# Minibinder edits against a Streptomyces flavin reductase family protein

The starting design is a 63-residue minibinder that lays its first helix and first strand against a flavin reductase family protein from Streptomyces. All structures and binding effects here come from computer prediction, not laboratory testing.

Target sequence: MTALGVAPAAPHTDVSQDFRHLMKMWPSGVSVVTTQVDGAPYGFTASSFTSVSMHPPMISVCLDRSARCAPAFAEADWISVNVLGSHQDGLAGRFASKLDDKFNGLTVVEGAGGAPAFPDSLGVIECRLDRVIPAGDHLILLANVHRATHLGASEPLAYYRSAFAEVSPRERAR

Starting design: MEEKLKKIAKKFLKFYVDGRTVRVITGNKALYVTAIKKGPNEYRVEIRDENGKLIGVYIFKRD

The two are predicted to dock like this:
């Protein structure tokens, strides 16, 4: 058995379903990404935020091309990545919803380029958008980090197995 | 009223303390907030309304 050079194909597999199932087992942080275009704020919830480069500091985040806010982010100059704390699952749900006015009643600080920052977040990364890259059914937003601010002592909000989750560091055996 | 403005001022100190005036949206109203670090553990925050009227001045100490 160890001499087989090629794994056999599974009979009748749906690659999209297998991929989706595996990705549910991949834990991620949760962010709300925001911008302002022509005086109007926009935002979306993302679990795809990642660092890309340190020299220079760069990040990426993915946005569904069919999202209502996608045209605004295609025109944006500045974005804020609001890294959410564990108490902010409601905010995450709000910006993942189809509500018409997701900002109504919220308190925001207008950051670089007017991109909204949520002052109760774990942290905020203010970025200058570098480019928008089409990738299948999503856009990749690639951005240069202008400023990164740690705001609170709360634990991060996580997303795991299609649910919001908490993260606790493990104690190590010595 | 006064407690709300002080709360906003205190949250603002986490962002900018360099004297720039920054727009803060709350309750669908715009506030214009300016904060400056006066010393190693002292901060001054001024809040103006949409008409430019000064409506709050707050001094914070570190802790």
């Amino acid at each position: 058995m160890t001499a087989l050079g090629v794994a056999p194909a599974a009979p009748h597999t749906d690659v999209s379903q297998d991929f989706r199932h595996l990705m549910k087992m991949w834990p991620s942080g949760v962010s709300v990404v925001t911008t302002q275009v022509d005086g109007a704020p926009y935002g979306f919830t993302a679990s795809s935020f990642t660092s890309v480069s340190m020299h220079p500091p760069m990040i990426s985040v993915c946005l569904d091309r069919s999202a209502r806010c996608a045209p605004a982010f295609a025109e944006a100059d500045w974005i804020s990545v609001n890294v959410l704390g564990s108490h902010q699952d409601g905010l995450a749900g709000r910006f993942a919803s189809k509500l018409d006015d997701k900002f109504n009643g919220l308190t925001v600080v207008e950051g670089a380029g007017g991109a909204p920052a949520f002052p109760d977040s774990l942290g905020v990364i203010e970025c200058r958008l570098d480019r928008v890259i089409p990738a299948g059914d999503h856009l990749i937003l690639l951005a240069n980090v202008h400023r990164a601010t740690h705001l609170g002592a709360s634990e991060p909000l996580a997303y795991y197995r299609s649910a919001f989750a908490e993260v606790s560091p493990r104690e190590r055996a010595r | 009223m006064e407690e709300k403005l002080k709360k906003i001022a205190k949250k603002f100190l986490k962002f900018y303390v360099d004297g720039r005036t920054v727009r803060v949206i709350t309750g669908n109203k715009a506030l214009y907030v300016t904060a400056i670090k006066k010393g190693p553990n002292e901060y001054r925050v001024e809040i103006r309304d949409e008409n430019g009227k000064l409506i709050g001045v707050y001094i914070f100490k570190r802790d």

The binder's strand pairs with a target strand, Arg23 opposite Glu110 and Ile25 opposite Val108. Its helix sets Phe12 against target Val109 and Phe15 against a largely nonpolar patch of Val109, Ala117, Pro119, Val124 and Leu151. Binder loop residues Tyr16 and Asn28 hydrogen-bond to target Glu126 and Asn104, respectively.

Each candidate is made from the best design so far, called the parent sequence. Edited residues are always the binder's, and the residues they contact are the target's.

Candidate 1. The edit p.Lys11Ala replaces a helix lysine that rests on Pro119 and forms a salt bridge with Asp120. The prediction is an improvement on the parent sequence, and the edit is kept. Ala11 only grazes Pro119, binder Phe15 leaves Val124, and binder Asn28 gains a hydrogen bond to the Gly105 backbone. The salt bridge appears dispensable here, and alanine's preference for helices may help.

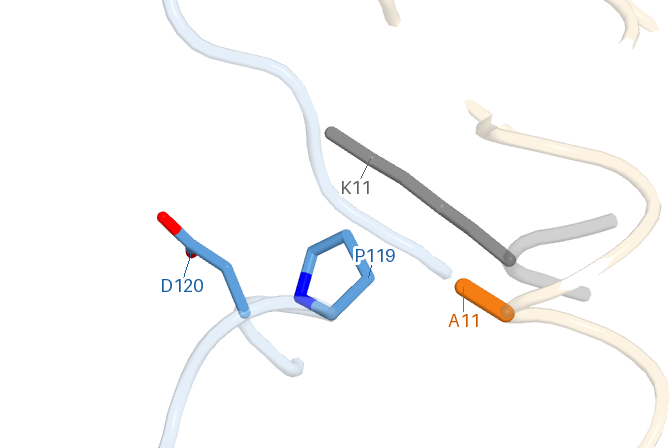
Close-up of p.Lys11Ala near target Pro119 and Asp120, with the old side chain gray, the new one orange and target residues blue. These views use one predicted model apiece and draw its polar contacts as dashes; the text counts only contacts that most of the models share.

Candidate 2. The edits are p.Lys14Leu, p.Arg23Val and p.Gly27Asp. Helix residue Lys14 hydrogen-bonds to Arg147 and Leu151, Arg23 forms a salt bridge with Glu110, and loop residue Gly27 brushes Gly105 and Leu106. With these edits, the binder is predicted to grip the target far worse. No reliable placement emerges. Losing the salt bridge or the glycine's flexibility could each contribute.

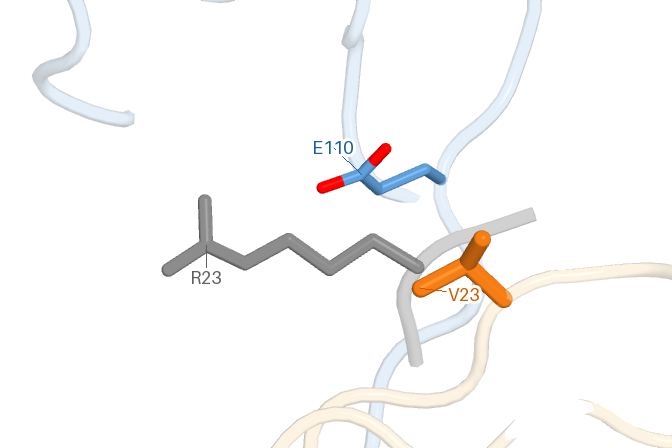
Close-up of p.Arg23Val beside target Glu110.

Candidate 3. The edits p.Phe12Trp, p.Phe15Ile and p.Val24Met change helix and strand residues that all lean on Val109. Following them, the target is expected to be bound far worse than by the parent sequence. The complex has no dependable geometry. The new side chains are still hydrophobic, so their shapes may fit poorly around Val109.

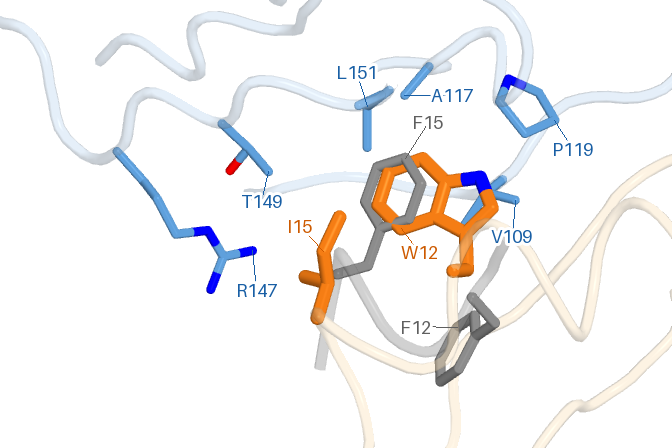
Close-up of p.Phe15Ile and p.Phe12Trp with target Val109, Ala117, Pro119 and Leu151.

Candidate 4. The edit p.Phe15Leu shrinks the helix side chain covering Val109, Ala117, Pro119 and Leu151. Against the parent sequence, the variant is predicted to bind more weakly, and it is dropped. Leu15 keeps Val109 and Leu151 and reaches Thr149, but loses Ala117 and Pro119. Binder Ala11 settles onto Pro119 while Phe12 leaves Val109. With these neighbors, leucine seems to cover the patch less well.

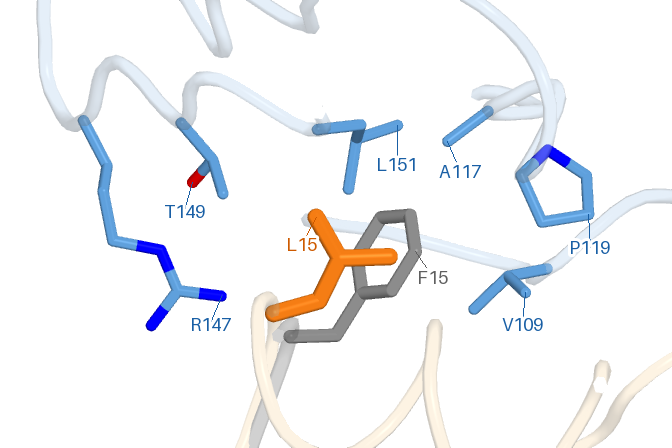
Close-up of p.Phe15Leu with target Val109, Ala117, Pro119, Thr149 and Leu151.

Candidate 5. The edits are p.Phe12Tyr, p.Phe15Leu and p.Val22Arg. Phe12 rests on Val109, Phe15 covers the nonpolar patch, and strand residue Val22 skims Val109 and Glu110. The computed result is an improvement on the parent sequence, and all three edits are carried forward.

Tyr12 holds Val109, Leu15 reaches Val109, Pro119, Val124 and Leu151, and Arg22 only brushes Glu110. Binder Tyr16 adds packing on Val109 and Ala11 on Pro119, while Lys14 and Asn28 lose their bonds to the Leu151 and Gly105 backbones, respectively. Since leucine alone fared worse, Tyr12, Arg22 or both probably let the helix seat differently.

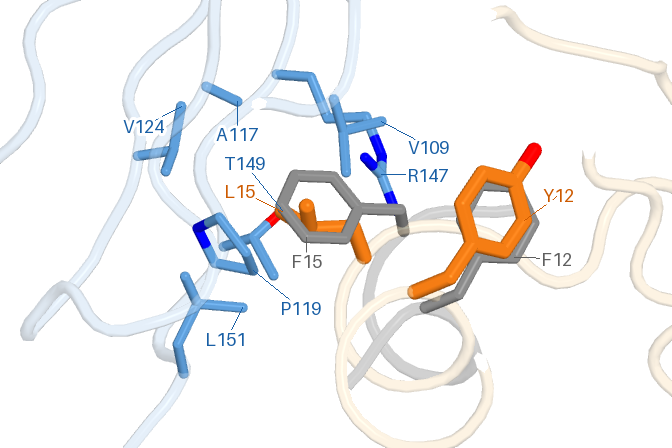
Close-up of p.Phe15Leu and p.Phe12Tyr with target Val109, Pro119, Val124 and Leu151.

Candidate 6. The edit p.Phe60Leu falls in the fourth strand, where phenylalanine makes no lasting target contact. With it, the modelled grip is about the same, and the parent sequence stays. Leu60 is also clear of the target, which probably explains the indifference.

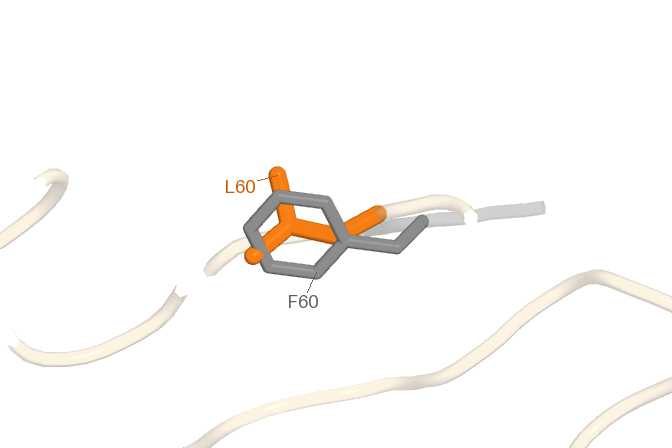
Close-up of p.Phe60Leu, with no target residue near enough to draw.

Candidate 7. The edits are p.Tyr16Leu, p.Arg22Ala and p.Arg23Gln. Tyr16 lies against Val109 and Arg147 and hydrogen-bonds to Glu126, Arg22 grazes Glu110, and Arg23 forms a salt bridge with it. Following these edits, predicted binding is far worse than for the parent sequence. The binder's position is uncertain. Removing both the tyrosine hydroxyl and the positive charges plausibly leaves the two glutamates poorly matched.

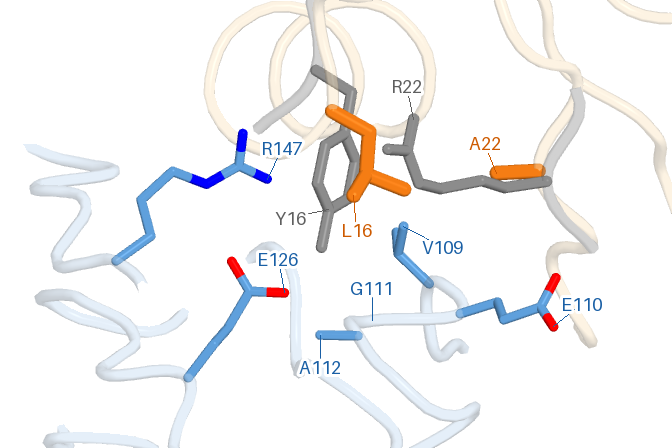
Close-up of p.Tyr16Leu and p.Arg22Ala with target Val109, Glu110, Glu126 and Arg147.

Candidate 8. The edits are p.Thr26Lys, p.Leu31Tyr and p.Tyr58Phe. Thr26, in the pairing strand, touches and hydrogen-bonds to Thr107, while Leu31 and Tyr58 sit in other strands without regular target contact. Compared with the parent sequence, the variant is predicted to bind more tightly, and it becomes the new parent. Lys26 keeps both interactions with Thr107, and Tyr31 and Phe58 remain off the interface. The contacts do not explain the gain or single out an edit.

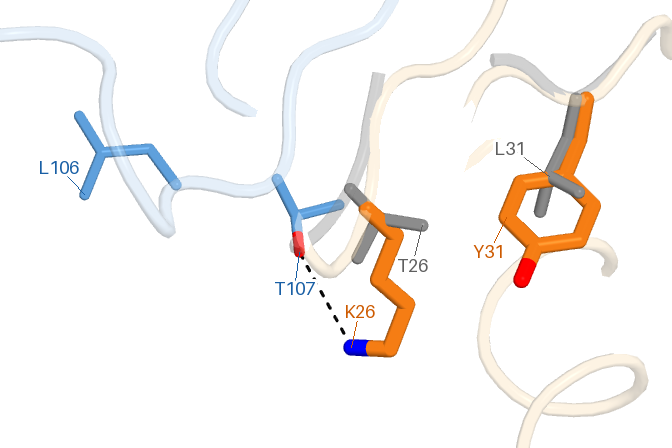
Close-up of p.Thr26Lys and p.Leu31Tyr with target Leu106 and Thr107.

Candidate 9. The edit p.Arg62Lys replaces a fourth-strand arginine that has no persistent target contact. The prediction is essentially no change from the parent sequence, which is retained. Lys62 keeps the charge and likewise stays off the target, so it presumably alters little.

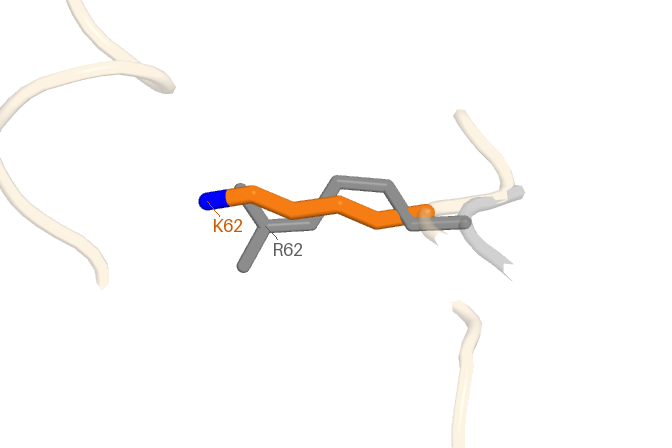
Close-up of p.Arg62Lys, with no target residue within drawing range.

Candidate 10. The edits are p.Leu15Tyr, p.Arg23Asn and p.Val24Met. Leu15 occupies the nonpolar patch, Arg23 pairs with Glu110, and Val24 rests on Val109. With these edits, the binder is expected to hold the target far worse. No trustworthy arrangement is found. Tyrosine may bring a hydroxyl into nonpolar surroundings, and asparagine cannot form the salt bridge.

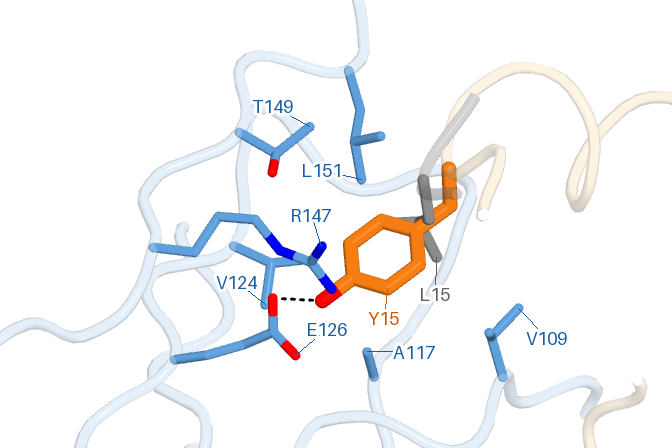
Close-up of p.Leu15Tyr with target Val109, Ala117, Val124 and Leu151.

Candidate 11. The edits are p.Ala11Glu, p.Lys14Glu and p.Ile25Val. Ala11 touches Pro119, Lys14 now forms a salt bridge with Asp120, and Ile25 pairs with and leans on Val108. Following these edits, the target is predicted to be bound far worse than by the parent sequence. The binder has no well-defined position. Repulsion between the new glutamates and Asp120 is a plausible cause, though the smaller valine could contribute.

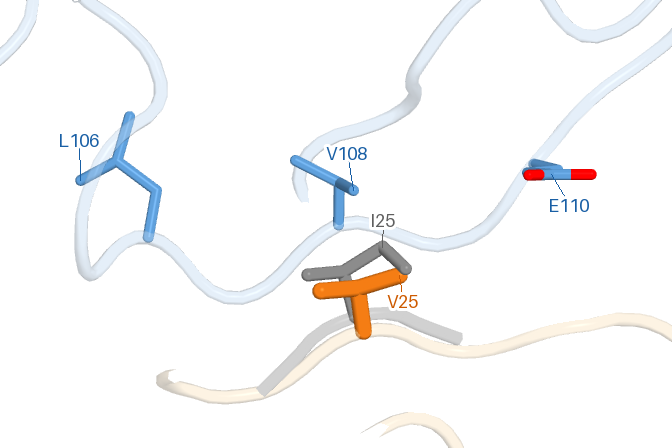
Close-up of p.Ile25Val with target Leu106, Val108 and Glu110.

Candidate 12. The edits p.Arg23Gln, p.Val24Ile and p.Ile25Thr change consecutive strand residues that contact Glu110, Val109 and Val108, respectively. Set against the parent sequence, the variant's computed binding is far weaker. The backbone pairing survives, and Ile24 touches Thr107 as well as Val109. However, Gln23 meets Glu110 without a salt bridge and Thr25 no longer packs against Val108, suggesting that strand pairing needs side-chain support.

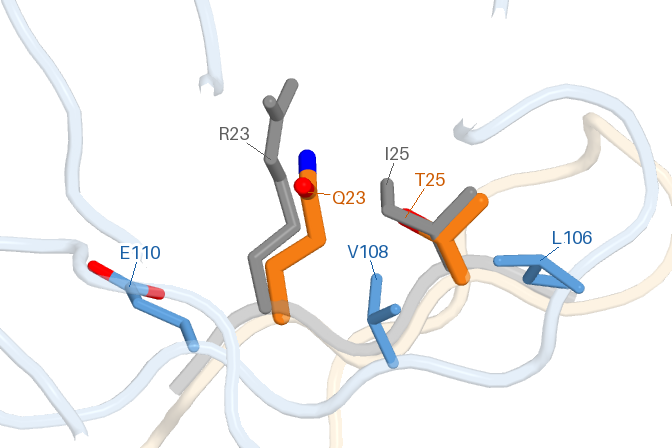
Close-up of p.Arg23Gln and p.Ile25Thr with target Leu106, Val108 and Glu110.

Candidate 13. The edits are p.Lys14Arg, p.Arg23Leu and p.Val24Met. Lys14 and Arg23 form salt bridges with Asp120 and Glu110, respectively, and Val24 sits on Val109. The prediction is a large regression from the parent sequence. No convincing complex results. Arg14 preserves its charge, so the strand edits are the likelier cause, although none is tested alone.

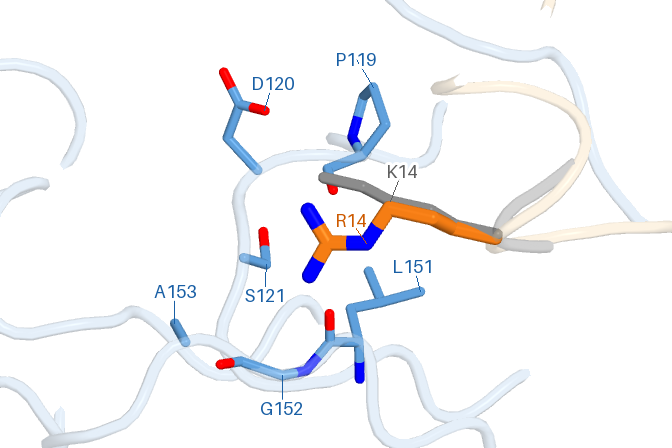
Close-up of p.Lys14Arg, with the variant laid onto the earlier design's pose, near target Pro119, Asp120 and Leu151.

Candidate 14. The edits p.Lys14Tyr, p.Tyr16Phe and p.Arg23Ile replace the partners of Asp120, Glu126 and Glu110, respectively. With them, the predicted grip is far worse. The placement is too uncertain to read contacts from. Both charges and the hydroxyl at position 16 are gone, which probably deprives these acidic residues of suitable partners.

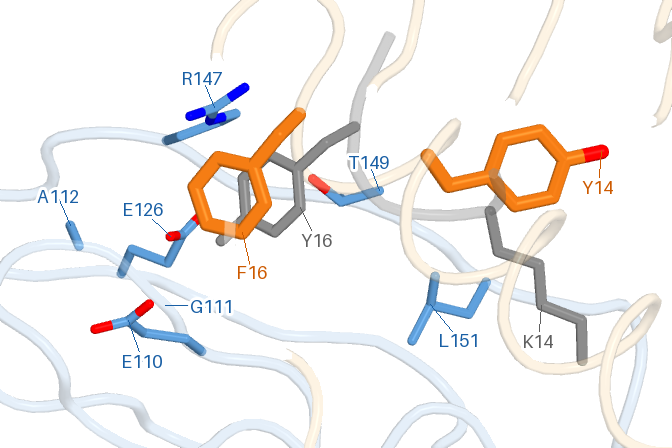
Close-up of p.Tyr16Phe and p.Lys14Tyr with target Glu110, Glu126, Arg147 and Leu151.

Candidate 15. The edits are p.Lys14Glu, p.Ile25Ala and p.Lys26Leu, at residues that contact Asp120, Val108 and Thr107, respectively. Following them, the target is expected to be bound far worse than by the parent sequence. Glu14 loses the salt bridge and only skims Thr149 and Leu151. Ala25 keeps just its backbone pairing, Leu26 touches Thr107 without a hydrogen bond, and binder Asn28 releases Asn104. These losses probably add up.

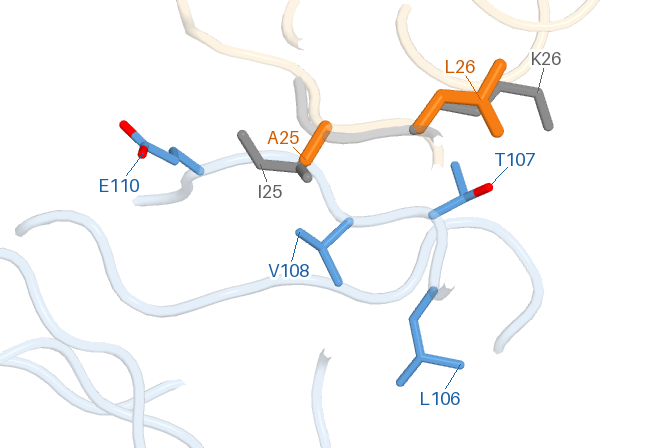
Close-up of p.Ile25Ala and p.Lys26Leu with target Leu106, Thr107, Val108 and Glu110.

Candidate 16. The edits are p.Tyr16Trp, p.Val24Ala and p.Lys26Glu. Tyr16 contacts Val109, Arg147 and Glu126, Val24 rests on Val109, and Lys26 bonds to Thr107. Relative to the parent sequence, the variant is predicted to bind far more weakly. Trp16 spreads over Val109, Glu110, Gly111 and Glu126 but loses the hydrogen bond and the Arg147 contact. Ala24 and Glu26 keep their partners, while binder Tyr12 leaves Val109. The bulkier ring and smaller alanine may unsettle the packing there.

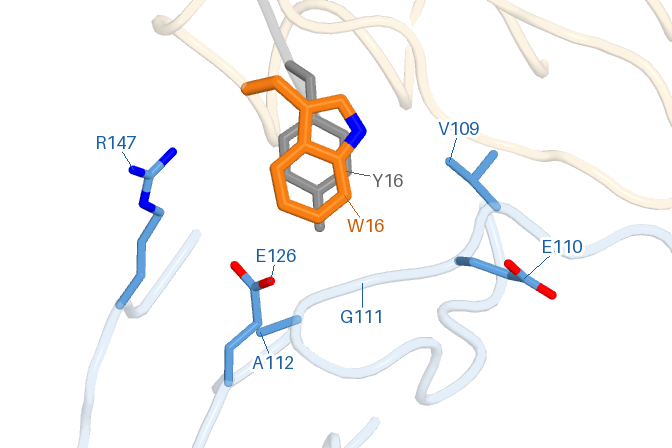
Close-up of p.Tyr16Trp with target Val109, Glu110, Gly111, Glu126 and Arg147.

The best design overall is candidate 8, predicted to bind far better than the start through a confidently modelled interface. It carries p.Lys11Ala, p.Phe12Tyr, p.Phe15Leu, p.Val22Arg, p.Thr26Lys, p.Leu31Tyr and p.Tyr58Phe.

Final design: MEEKLKKIAKAYLKLYVDGRTRRVIKGNKAYYVTAIKKGPNEYRVEIRDENGKLIGVFIFKRD

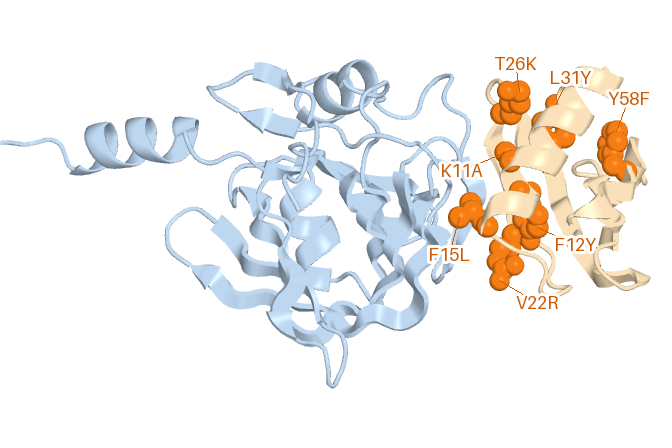
The whole final complex, with the target pale blue, the binder pale orange and side chains that differ from the start shown as orange spheres.

The predictions favor a binder that pairs a strand with target Val108 to Glu110 and surrounds Val109 with well-fitted hydrophobic groups. On the binder's strand, that means arginine at 23 for Glu110, valine at 24 for Val109, isoleucine at 25 for Val108, and a hydrogen-bonding residue such as lysine at 26 for Thr107. Binder Asn28 extends the contact to Asn104 and Gly105.

On the helix, they favor small alanine at 11 against Pro119, an aromatic ring at 12, and lysine at 14 facing Asp120. Leucine at 15 suits the nonpolar patch when accompanied by Tyr12 and Arg22, but not as a lone edit. In the following loop, tyrosine at 16 supplies both a ring for packing and a hydroxyl for Glu126. Conservative edits at 60 and 62 make little predicted difference.

The changes to avoid are replacing Arg23 or Tyr16, resizing Val24, shrinking Ile25, and placing acidic side chains near target Asp120. Each appears only alongside other edits, so the individual costs remain inferences.